The target is the sensor histidine kinase TodS from Posidoniimonas corsicana, or possibly one domain of it: MSTLLDYQMSRIATEHAATRTPRVLCIDDDPDIHTSIELALGRYDVAVEHSYYGMQGIVDALGQGPDLIISDVAMPNGDGRYLVENLRRNTATAQTPIIVLSGMRDPAIRSRLLRDGVNAFLPKPVRSTELIRQISEFIELRERDDR
The binder is a 94-residue minibinder, and its starting sequence is: SKEEYELLFEMVKNPELKKIFFELLSLLANTFEYVRNKGSEEEREKIYKQMDEFKAKISKMMEEKNISEKEKEFLTIIFKMVDKSRKKIEKIDQ

Co-folded model of the target and the binder:
Amino acid sequence: MSTLLDYQMSRIATEHAATRTPRVLCIDDDPDIHTSIELALGRYDVAVEHSYYGMQGIVDALGQGPDLIISDVAMPNGDGRYLVENLRRNTATAQTPIIVLSGMRDPAIRSRLLRDGVNAFLPKPVRSTELIRQISEFIELRERDDR
Amino acid sequence: SKEEYELLFEMVKNPELKKIFFELLSLLANTFEYVRNKGSEEEREKIYKQMDEFKAKISKMMEEKNISEKEKEFLTIIFKMVDKSRKKIEKIDQ
Repeated sequence: MSTLLDYQMSRIATEHAATRTPRVLCIDDDPDIHTSIELALGRYDVAVEHSYYGMQGIVDALGQGPDLIISDVAMPNGDGRYLVENLRRNTATAQTPIIVLSGMRDPAIRSRLLRDGVNAFLPKPVRSTELIRQISEFIELRERDDR
Repeated sequence: SKEEYELLFEMVKNPELKKIFFELLSLLANTFEYVRNKGSEEEREKIYKQMDEFKAKISKMMEEKNISEKEKEFLTIIFKMVDKSRKKIEKIDQ
């Protein structure tokens, strides 16, 4: 399954240089967040990929090259902050926009993440209109041609 | 799997294994850049050489007398990820 998906994504990248389907990587241990993001983006021409752990997110981001990362930094095992640091230290992902999903309102933590290169914050629970507005600042959202 | 990613996070607390993990990340980034940018045959062969050298290094580490089972499992996961990335390039076919 994942090998076939990887092959298809590679073909899409080489065949659609000008106007390709944007890829969004969602990194969160809560399956409800993934469902919410899928539903909110369902009418748009966007490929949504899913990672459930910070280490998985690092590996998937570098292996898939998403156009946007949406991540929770408060994942179990404490690996979410490790995620942001590692993505910014690698040139392949250094410029990739990162939106953090957070219930954390501590200004010091938000300031630290902004210095680390996080581009935006969204509160939990995720509201569709806010999600779409924030995503559209970083990638172009075109509606699906579904009739 | 969840267990594999938890092991990765635990093992990268060891600086030596962290260096191995960062080397993997560099190979993944190079593979992505090659695929995205329609890399040349010369660039592809360079990446394959880097992958082969890295896999040989990992294999040698797995043969060490005092290697723990968790360290061997960590290195096995890394090895599998390199193989997956190589197959991704091979399937593109010029």

The binder contacts a patch of the target made of helices and the loops beside them. One part is largely nonpolar, with the target's M55, I58, V59 and L62 along a helix and Y82 nearby. Next to it lie the target's N-terminal segment, including L4, L5, Q8, M9 and I12, and a loop around G63 and G65. The target's R89, N90 and A92 line another edge.

In the starting design, helix 1 of the binder places K2 and Y5 near the target's Y53, with Y5 also reaching M55 and Q56. F9 packs against M55, N77, D79 and Y82, and V12 against M55 and Y82. From helix 2, F21 covers M55, I58 and V59, F22 meets N86 and R89, L25 and L28 lie over the I58, V59 and L62 stretch, and F32 rests on Q64 and G65. Helix 4 adds M81 against V59, and the side chain of K88 hydrogen-bonds to the backbone of G63. Two binder charges sit near like charges: K18 by R89, and R36 by R20.

Structures and rankings alike are computed by a prediction model, not measured in an assay, so whether any of these designs binds is unknown. Each round is compared with the baseline, the best-ranked design so far.

## Round 1: L25→F + K91→I

L25, in helix 2 of the binder, packs on the target's I58 and L62. K91, near the end of helix 4, has no steady target contact. With both replacements, the design ranks far lower, and the baseline is unchanged. The model no longer places the binder with confidence, so the new contacts cannot be read. Phenylalanine is bulkier than leucine and may fit this nonpolar spot less well, though K91→I could also contribute.

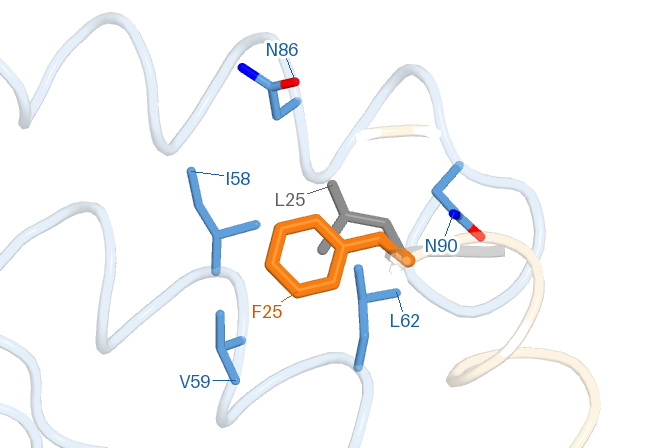
The binder's L25→F replacement laid onto the earlier design's pose, with the old side chain gray, the new one orange, and the target's I58, V59, L62, N86 and N90 blue. Here and below, any dashes link polar atoms that lie close in one sampled model; only those that persist from model to model count as bonds in the text.

## Round 2: L25→F + K80→G

The same leucine, still against the target's I58 and L62, again becomes phenylalanine. Its partner this time is K80 in helix 4, which touches nothing on the target steadily. The pair ranks far lower than the baseline, which is kept. Here too the predicted placement is too uncertain to interpret. The extra bulk at position 25 remains a plausible cause, but glycine also loosens helices, and this round cannot separate the two.

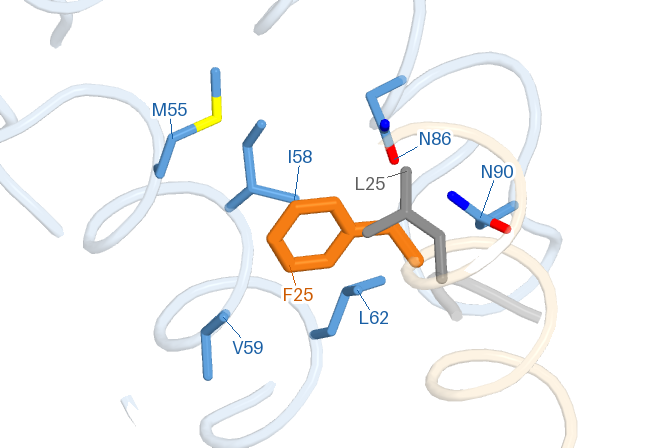
The binder's L25→F replacement near the target's M55, I58, V59, L62, N86 and N90.

## Round 3: F21→Y + V35→N

Both replacements are in helix 2. F21 packs on the target's M55, I58 and V59, while V35 makes no steady contact with the target. The result ranks far lower, so the baseline stays. No trustworthy pose emerges. Tyrosine keeps the aromatic ring but adds a polar hydroxyl, which may be unwelcome among these nonpolar residues; the effect of V35→N is not isolated.

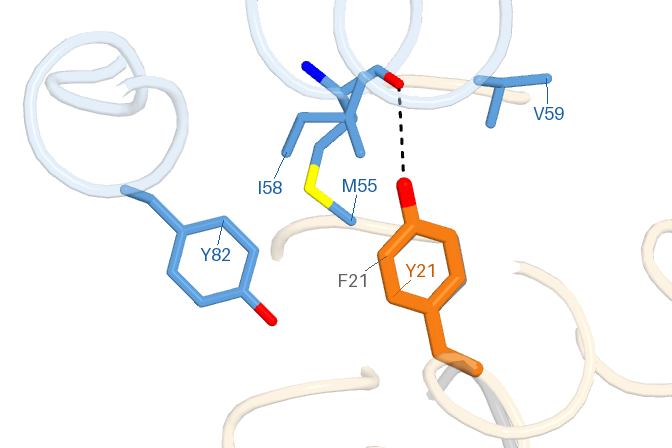
The binder's F21→Y replacement beside the target's M55, I58, V59 and Y82.

## Round 4: E6→L + M81→P

E6, in helix 1, has no steady target contact. M81, in helix 4, packs on the target's V59. Against the baseline, the double replacement ranks far lower and is dropped. The model cannot settle on a position for the binder. Proline inside a helix disrupts its regular hydrogen bonding, so damage to helix 4 is a likely contributor, with E6→L as a second possible one.

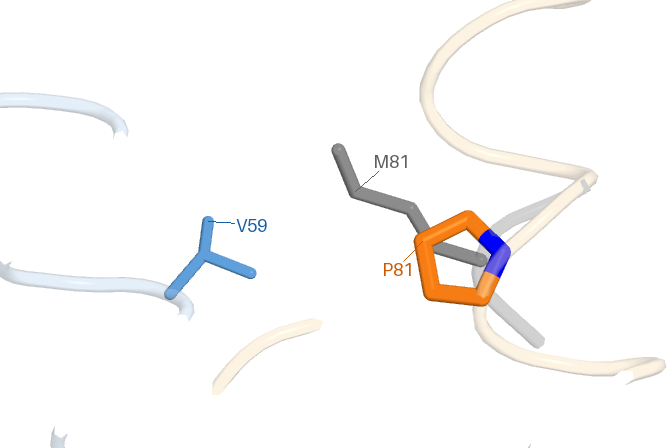
The binder's M81→P replacement laid onto the earlier design's pose, near the target's V59.

## Round 5: E6→Q + F9→M

E6 again lies away from the target, and glutamine would remove its charge. F9, one turn along helix 1, packs on the target's M55, N77, D79 and Y82. This version ranks far lower, leaving the baseline in place. Its interface is not predicted reliably enough to compare contacts. Methionine is nonpolar but lacks an aromatic ring, which may weaken the match to Y82.

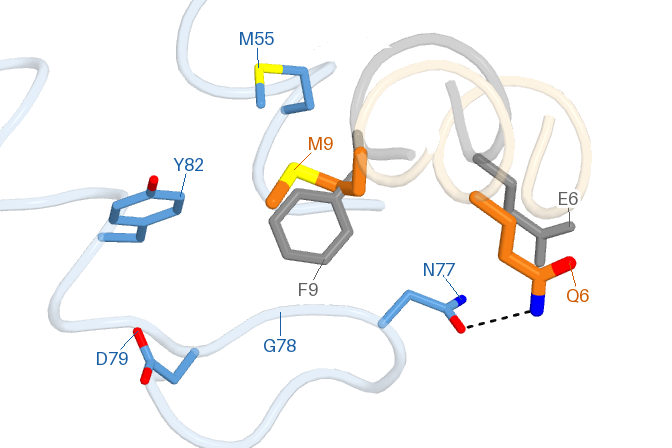
The binder's E6→Q and F9→M replacements, with the target's M55, N77, G78, D79 and Y82.

## Round 6: L25→F + I92→L

L25 packs on the target's I58 and L62, as before. I92, close to the binder's C-terminus in helix 4, has no steady target contact, and leucine there is a mild change of shape. The pair ranks far lower; the baseline does not move. Once more the binder has no dependable predicted position. The larger aromatic side chain at position 25 is the likelier source of trouble, although the partner is not tested alone.

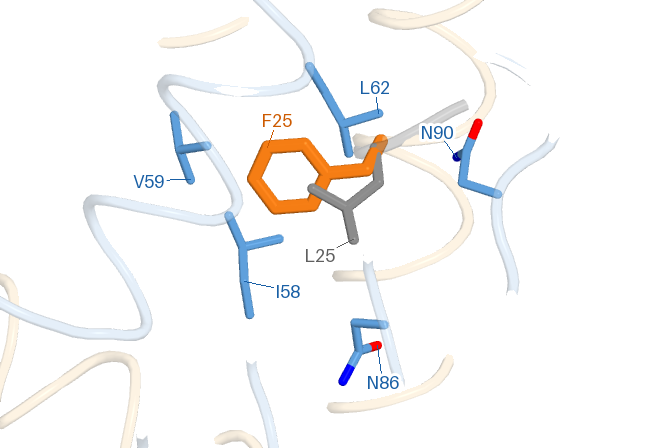
The binder's L25→F replacement laid onto the earlier design's pose, near the target's I58, V59, L62, N86 and N90.

## Round 7: S1→P + F32→S

S1, at the binder's N-terminus, has no steady target contact. F32, in helix 2, packs on the target's Q64 and G65. Together the replacements rank higher, and this design becomes the new baseline. S32 now packs on G63, and its side chain hydrogen-bonds to the backbone of G65, while P1 still makes no steady contact. A small polar side chain may suit this exposed backbone better than a large nonpolar ring, but the gain belongs to the pair.

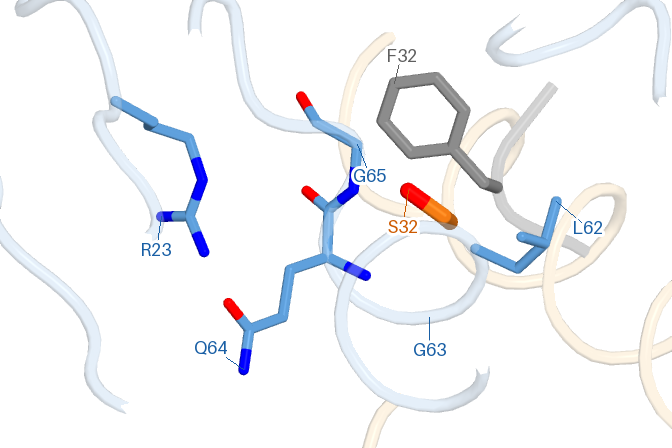
The binder's F32→S replacement by the target's R23, L62, G63, Q64 and G65.

## Round 8: F9→M + K84→V

In the new baseline, F9 packs on the target's M55 and Y82. K84, in helix 4, has no steady target contact. Making both replacements gives a design that ranks far lower, so it is not carried forward. The predicted placement is again unreliable. Loss of the aromatic ring at position 9 may matter, but K84→V cannot be judged from this combination.

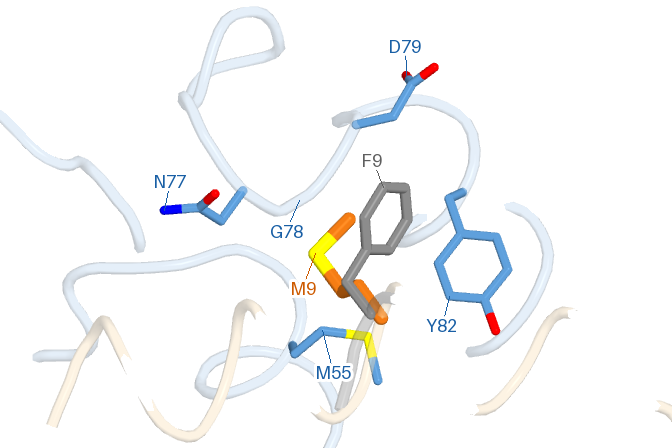
The binder's F9→M replacement laid onto the earlier design's pose, with the target's M55, N77, G78, D79 and Y82.

## Round 9: K80→G + K84→V

These two helix 4 lysines lie one turn apart, and neither has a steady target contact. Replacing both makes the design rank higher, and it is the new baseline. V84 packs on the target's Q8, M9 and I12, while G80 only grazes L5. Elsewhere, P1 now packs on T3 and L4, and E4 hydrogen-bonds to S2, but M81 gives up its packing on V59. A nonpolar side chain suits M9 and I12 better than an idle charge, which may explain part of the gain; G80's share is unclear.

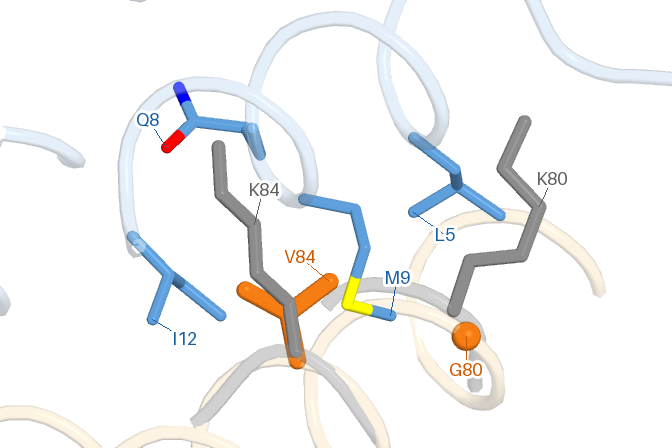
The binder's K80→G and K84→V replacements, with the old binder laid onto the new pose, near the target's L5, Q8, M9 and I12.

## Round 10: L25→F + K91→I

This pair meets a different baseline from the one in round 1. L25 still packs on the target's I58 and L62, but the side chain of K91 now hydrogen-bonds to the backbone of I12. The outcome is a far lower rank, and the baseline holds. F25 keeps both of the leucine's contacts, and I91 packs on I12 in place of the hydrogen bond. F9 trades Y82 for N77, and F21 loses V59. These modest shifts do not fully explain so large a drop; a poorer fit of the bulkier F25 is one possibility.

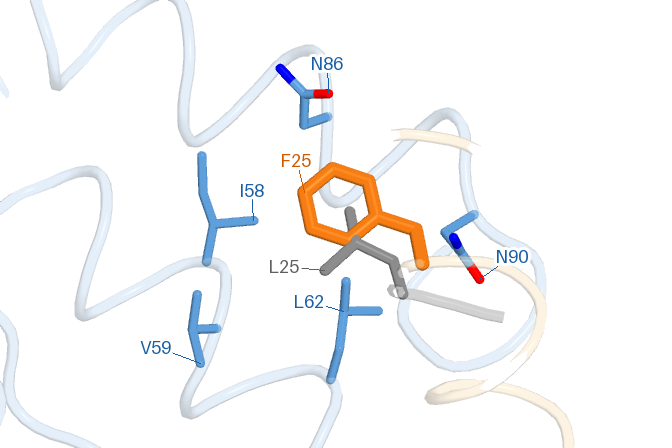
The binder's L25→F replacement near the target's I58, V59, L62, N86 and N90.

## Round 11: F9→M + A29→G

F9 packs on the target's M55 and Y82. A29, in helix 2, makes only light contact with L62, N90 and A92. The two replacements together rank about level with the baseline, which is retained. M9 keeps M55 but loses Y82, and G29 still brushes L62 and A92. The lost aromatic contact might be offset by A29→G, or might cost little here; the contacts do not decide between these.

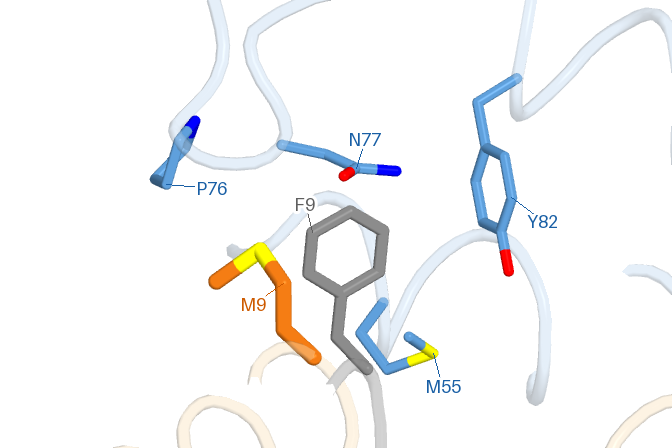
The binder's F9→M replacement beside the target's M55, P76, N77 and Y82.

## Round 12: S68→T + K88→R

S68 sits in the loop before helix 4, clear of the target. K88 packs on the target's I12, forms a salt bridge with E15, and hydrogen-bonds through its side chain to the backbone of G63. This version ranks lower, so the baseline remains. R88 preserves all of those interactions and also packs on E15, while S32 loses a side-chain hydrogen bond to the backbone of L62. That loss may contribute, but the contacts at position 88 itself offer no explanation.

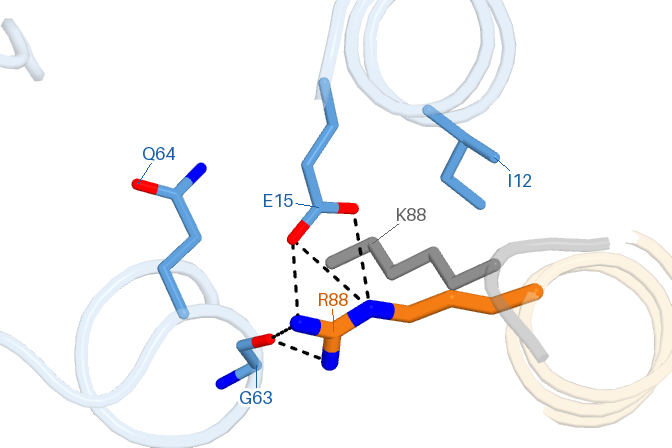
The binder's K88→R replacement with the target's I12, E15, G63 and Q64.

## Round 13: A29→G + E33→L

A29 lightly touches the target's L62, N90 and A92. E33, one turn further along helix 2, has no steady target contact. With both replaced, the design ranks higher and takes over as the baseline. L33 packs on A92, G29 keeps its faint contact with L62 and A92, and K18 no longer sits close to the like-charged R89. Leucine can offer A92 a nonpolar surface that glutamate lacks, a reasonable but unisolated explanation.

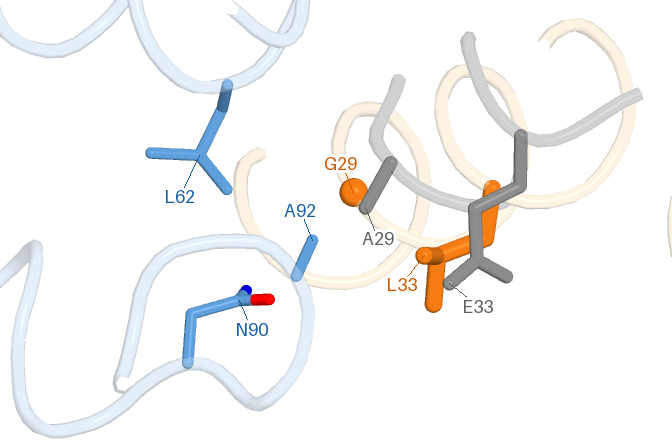
The binder's A29→G and E33→L replacements near the target's L62, N90 and A92.

## Round 14: F9→M + V12→A

Both residues belong to helix 1 and face the target's Y82. F9 also packs on M55, N77 and D79. Replacing the two together ranks far lower, and the baseline is kept. M9 holds M55 and N77 but loses D79 and Y82, and A12 has no steady contact. New packing of L33 on T91 and of M81 on L4 does not make up for this. Losing nonpolar bulk and an aromatic ring around Y82 is the likely cause.

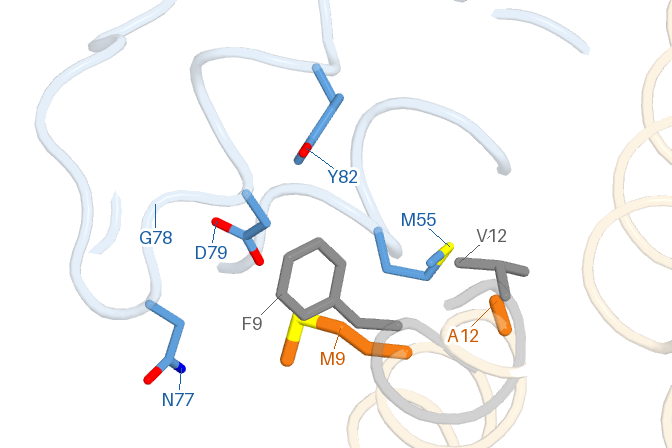
The binder's F9→M and V12→A replacements, with the target's M55, N77, G78, D79 and Y82.

## Round 15: F9→M + N66→G

F9 has the same contacts as in the previous round: the target's M55, N77, D79 and Y82. N66 lies in the loop between helices 3 and 4 and does not steadily touch the target. The design ranks lower than the baseline and goes no further. M9 retains M55 and N77 only, G66 remains uninvolved, and M81 gains packing on L4. The missing aromatic contact with Y82 may explain the decline, though a more flexible loop could also play a part.

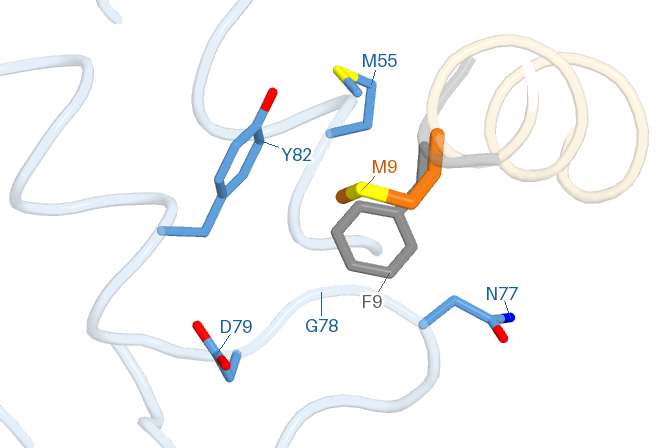
The binder's F9→M replacement beside the target's M55, N77, G78, D79 and Y82.

## Round 16: F9→M + K88→R

F9 packs on the target's M55, N77, D79 and Y82; K88 packs on I12, pairs with E15 in a salt bridge, and reaches the backbone of G63 with a side-chain hydrogen bond. Changing both ranks lower, and the baseline stands. M9 keeps only M55. R88 holds all the lysine's interactions and adds packing on E15 and Q64, plus a hydrogen bond to the backbone of Q64. More polar contact evidently does not compensate, perhaps because the nonpolar contacts around F9 are reduced.

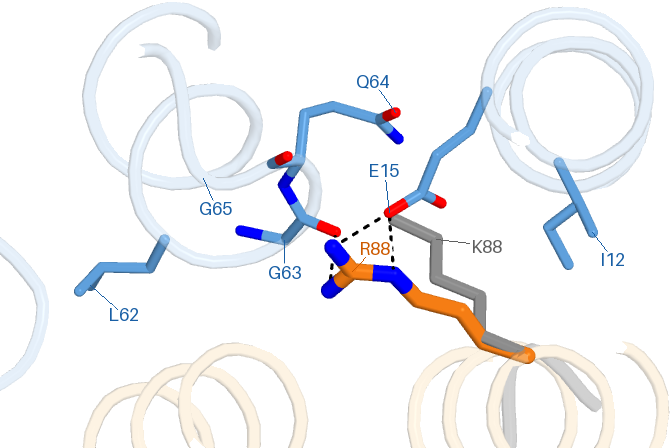
The binder's K88→R replacement near the target's I12, E15, L62, G63, Q64 and G65.

## Round 17: P1→S + F21→M

P1 packs on the target's L4, and F21 on M55, I58 and V59. The replacements rank far lower, so the baseline is carried through unchanged. The predicted pose shifts: M21 touches only M55, S1 has no steady contact, and E4 loses its interactions with S2 and its hydrogen bond to the backbone of T3. L33 gains T91. Methionine is nonpolar but has no ring, so it may cover this patch less well; P1→S may also loosen the N-terminal contacts.

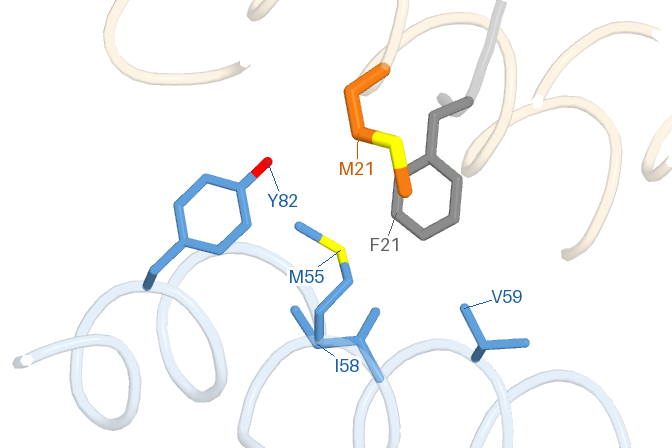
The binder's F21→M replacement with the target's M55, I58, V59 and Y82.

## The best-ranked design

The overall best is the design from round 13, which ranks far higher than the start and has a confidently predicted interface. It carries S1→P, F32→S, K80→G, K84→V, A29→G and E33→L: PKEEYELLFEMVKNPELKKIFFELLSLLGNTSLYVRNKGSEEEREKIYKQMDEFKAKISKMMEEKNISEKEKEFLTIIFGMVDVSRKKIEKIDQ

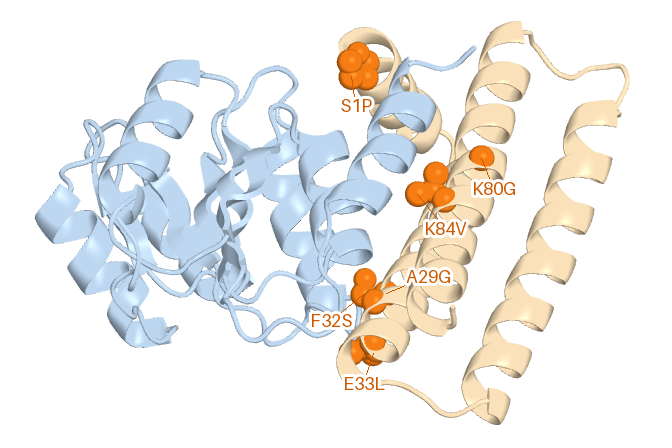
The whole final complex, with the target pale blue, the binder pale orange, and the side chains that differ from the start shown as orange spheres.

## What this target wants from a binder

The predictions favor a nonpolar core facing the target's M55, I58, V59, L62 and Y82. At binder position 21, phenylalanine is preferred: tyrosine adds polarity, methionine lacks the ring, and both versions rank far lower, each with a partner change. At position 25, leucine is the safer choice, since phenylalanine ranks far lower in every combination, even when its contacts are kept. Position 9 favors phenylalanine more loosely. Methionine ranges from about level to far lower depending on its partner, and never ranks higher. V12 appears to support the same Y82 contact, though its loss is tested only alongside F9→M.

Around this core, the side chain should match its neighbor. Valine at position 84 gives the target's M9 and I12 a nonpolar partner, and leucine at 33 does the same for A92. Serine at 32 suits the backbone near G63 and G65. Lysine at 88 already combines a salt bridge to E15 with a hydrogen bond to G63's backbone, and arginine ranks lower both times despite similar or added contacts. At the N-terminus, P1 and E4 engage the target's first few residues, but the value of P1 is not isolated.

The predictions advise against extra bulk at 25, polarity or loss of the ring at 21, and probably proline within helix 4. Glycine at 80 and 29 is accepted in the best design, but its own contribution is unresolved. More contacts alone are a poor guide: the arginine at 88 gains some and still ranks lower.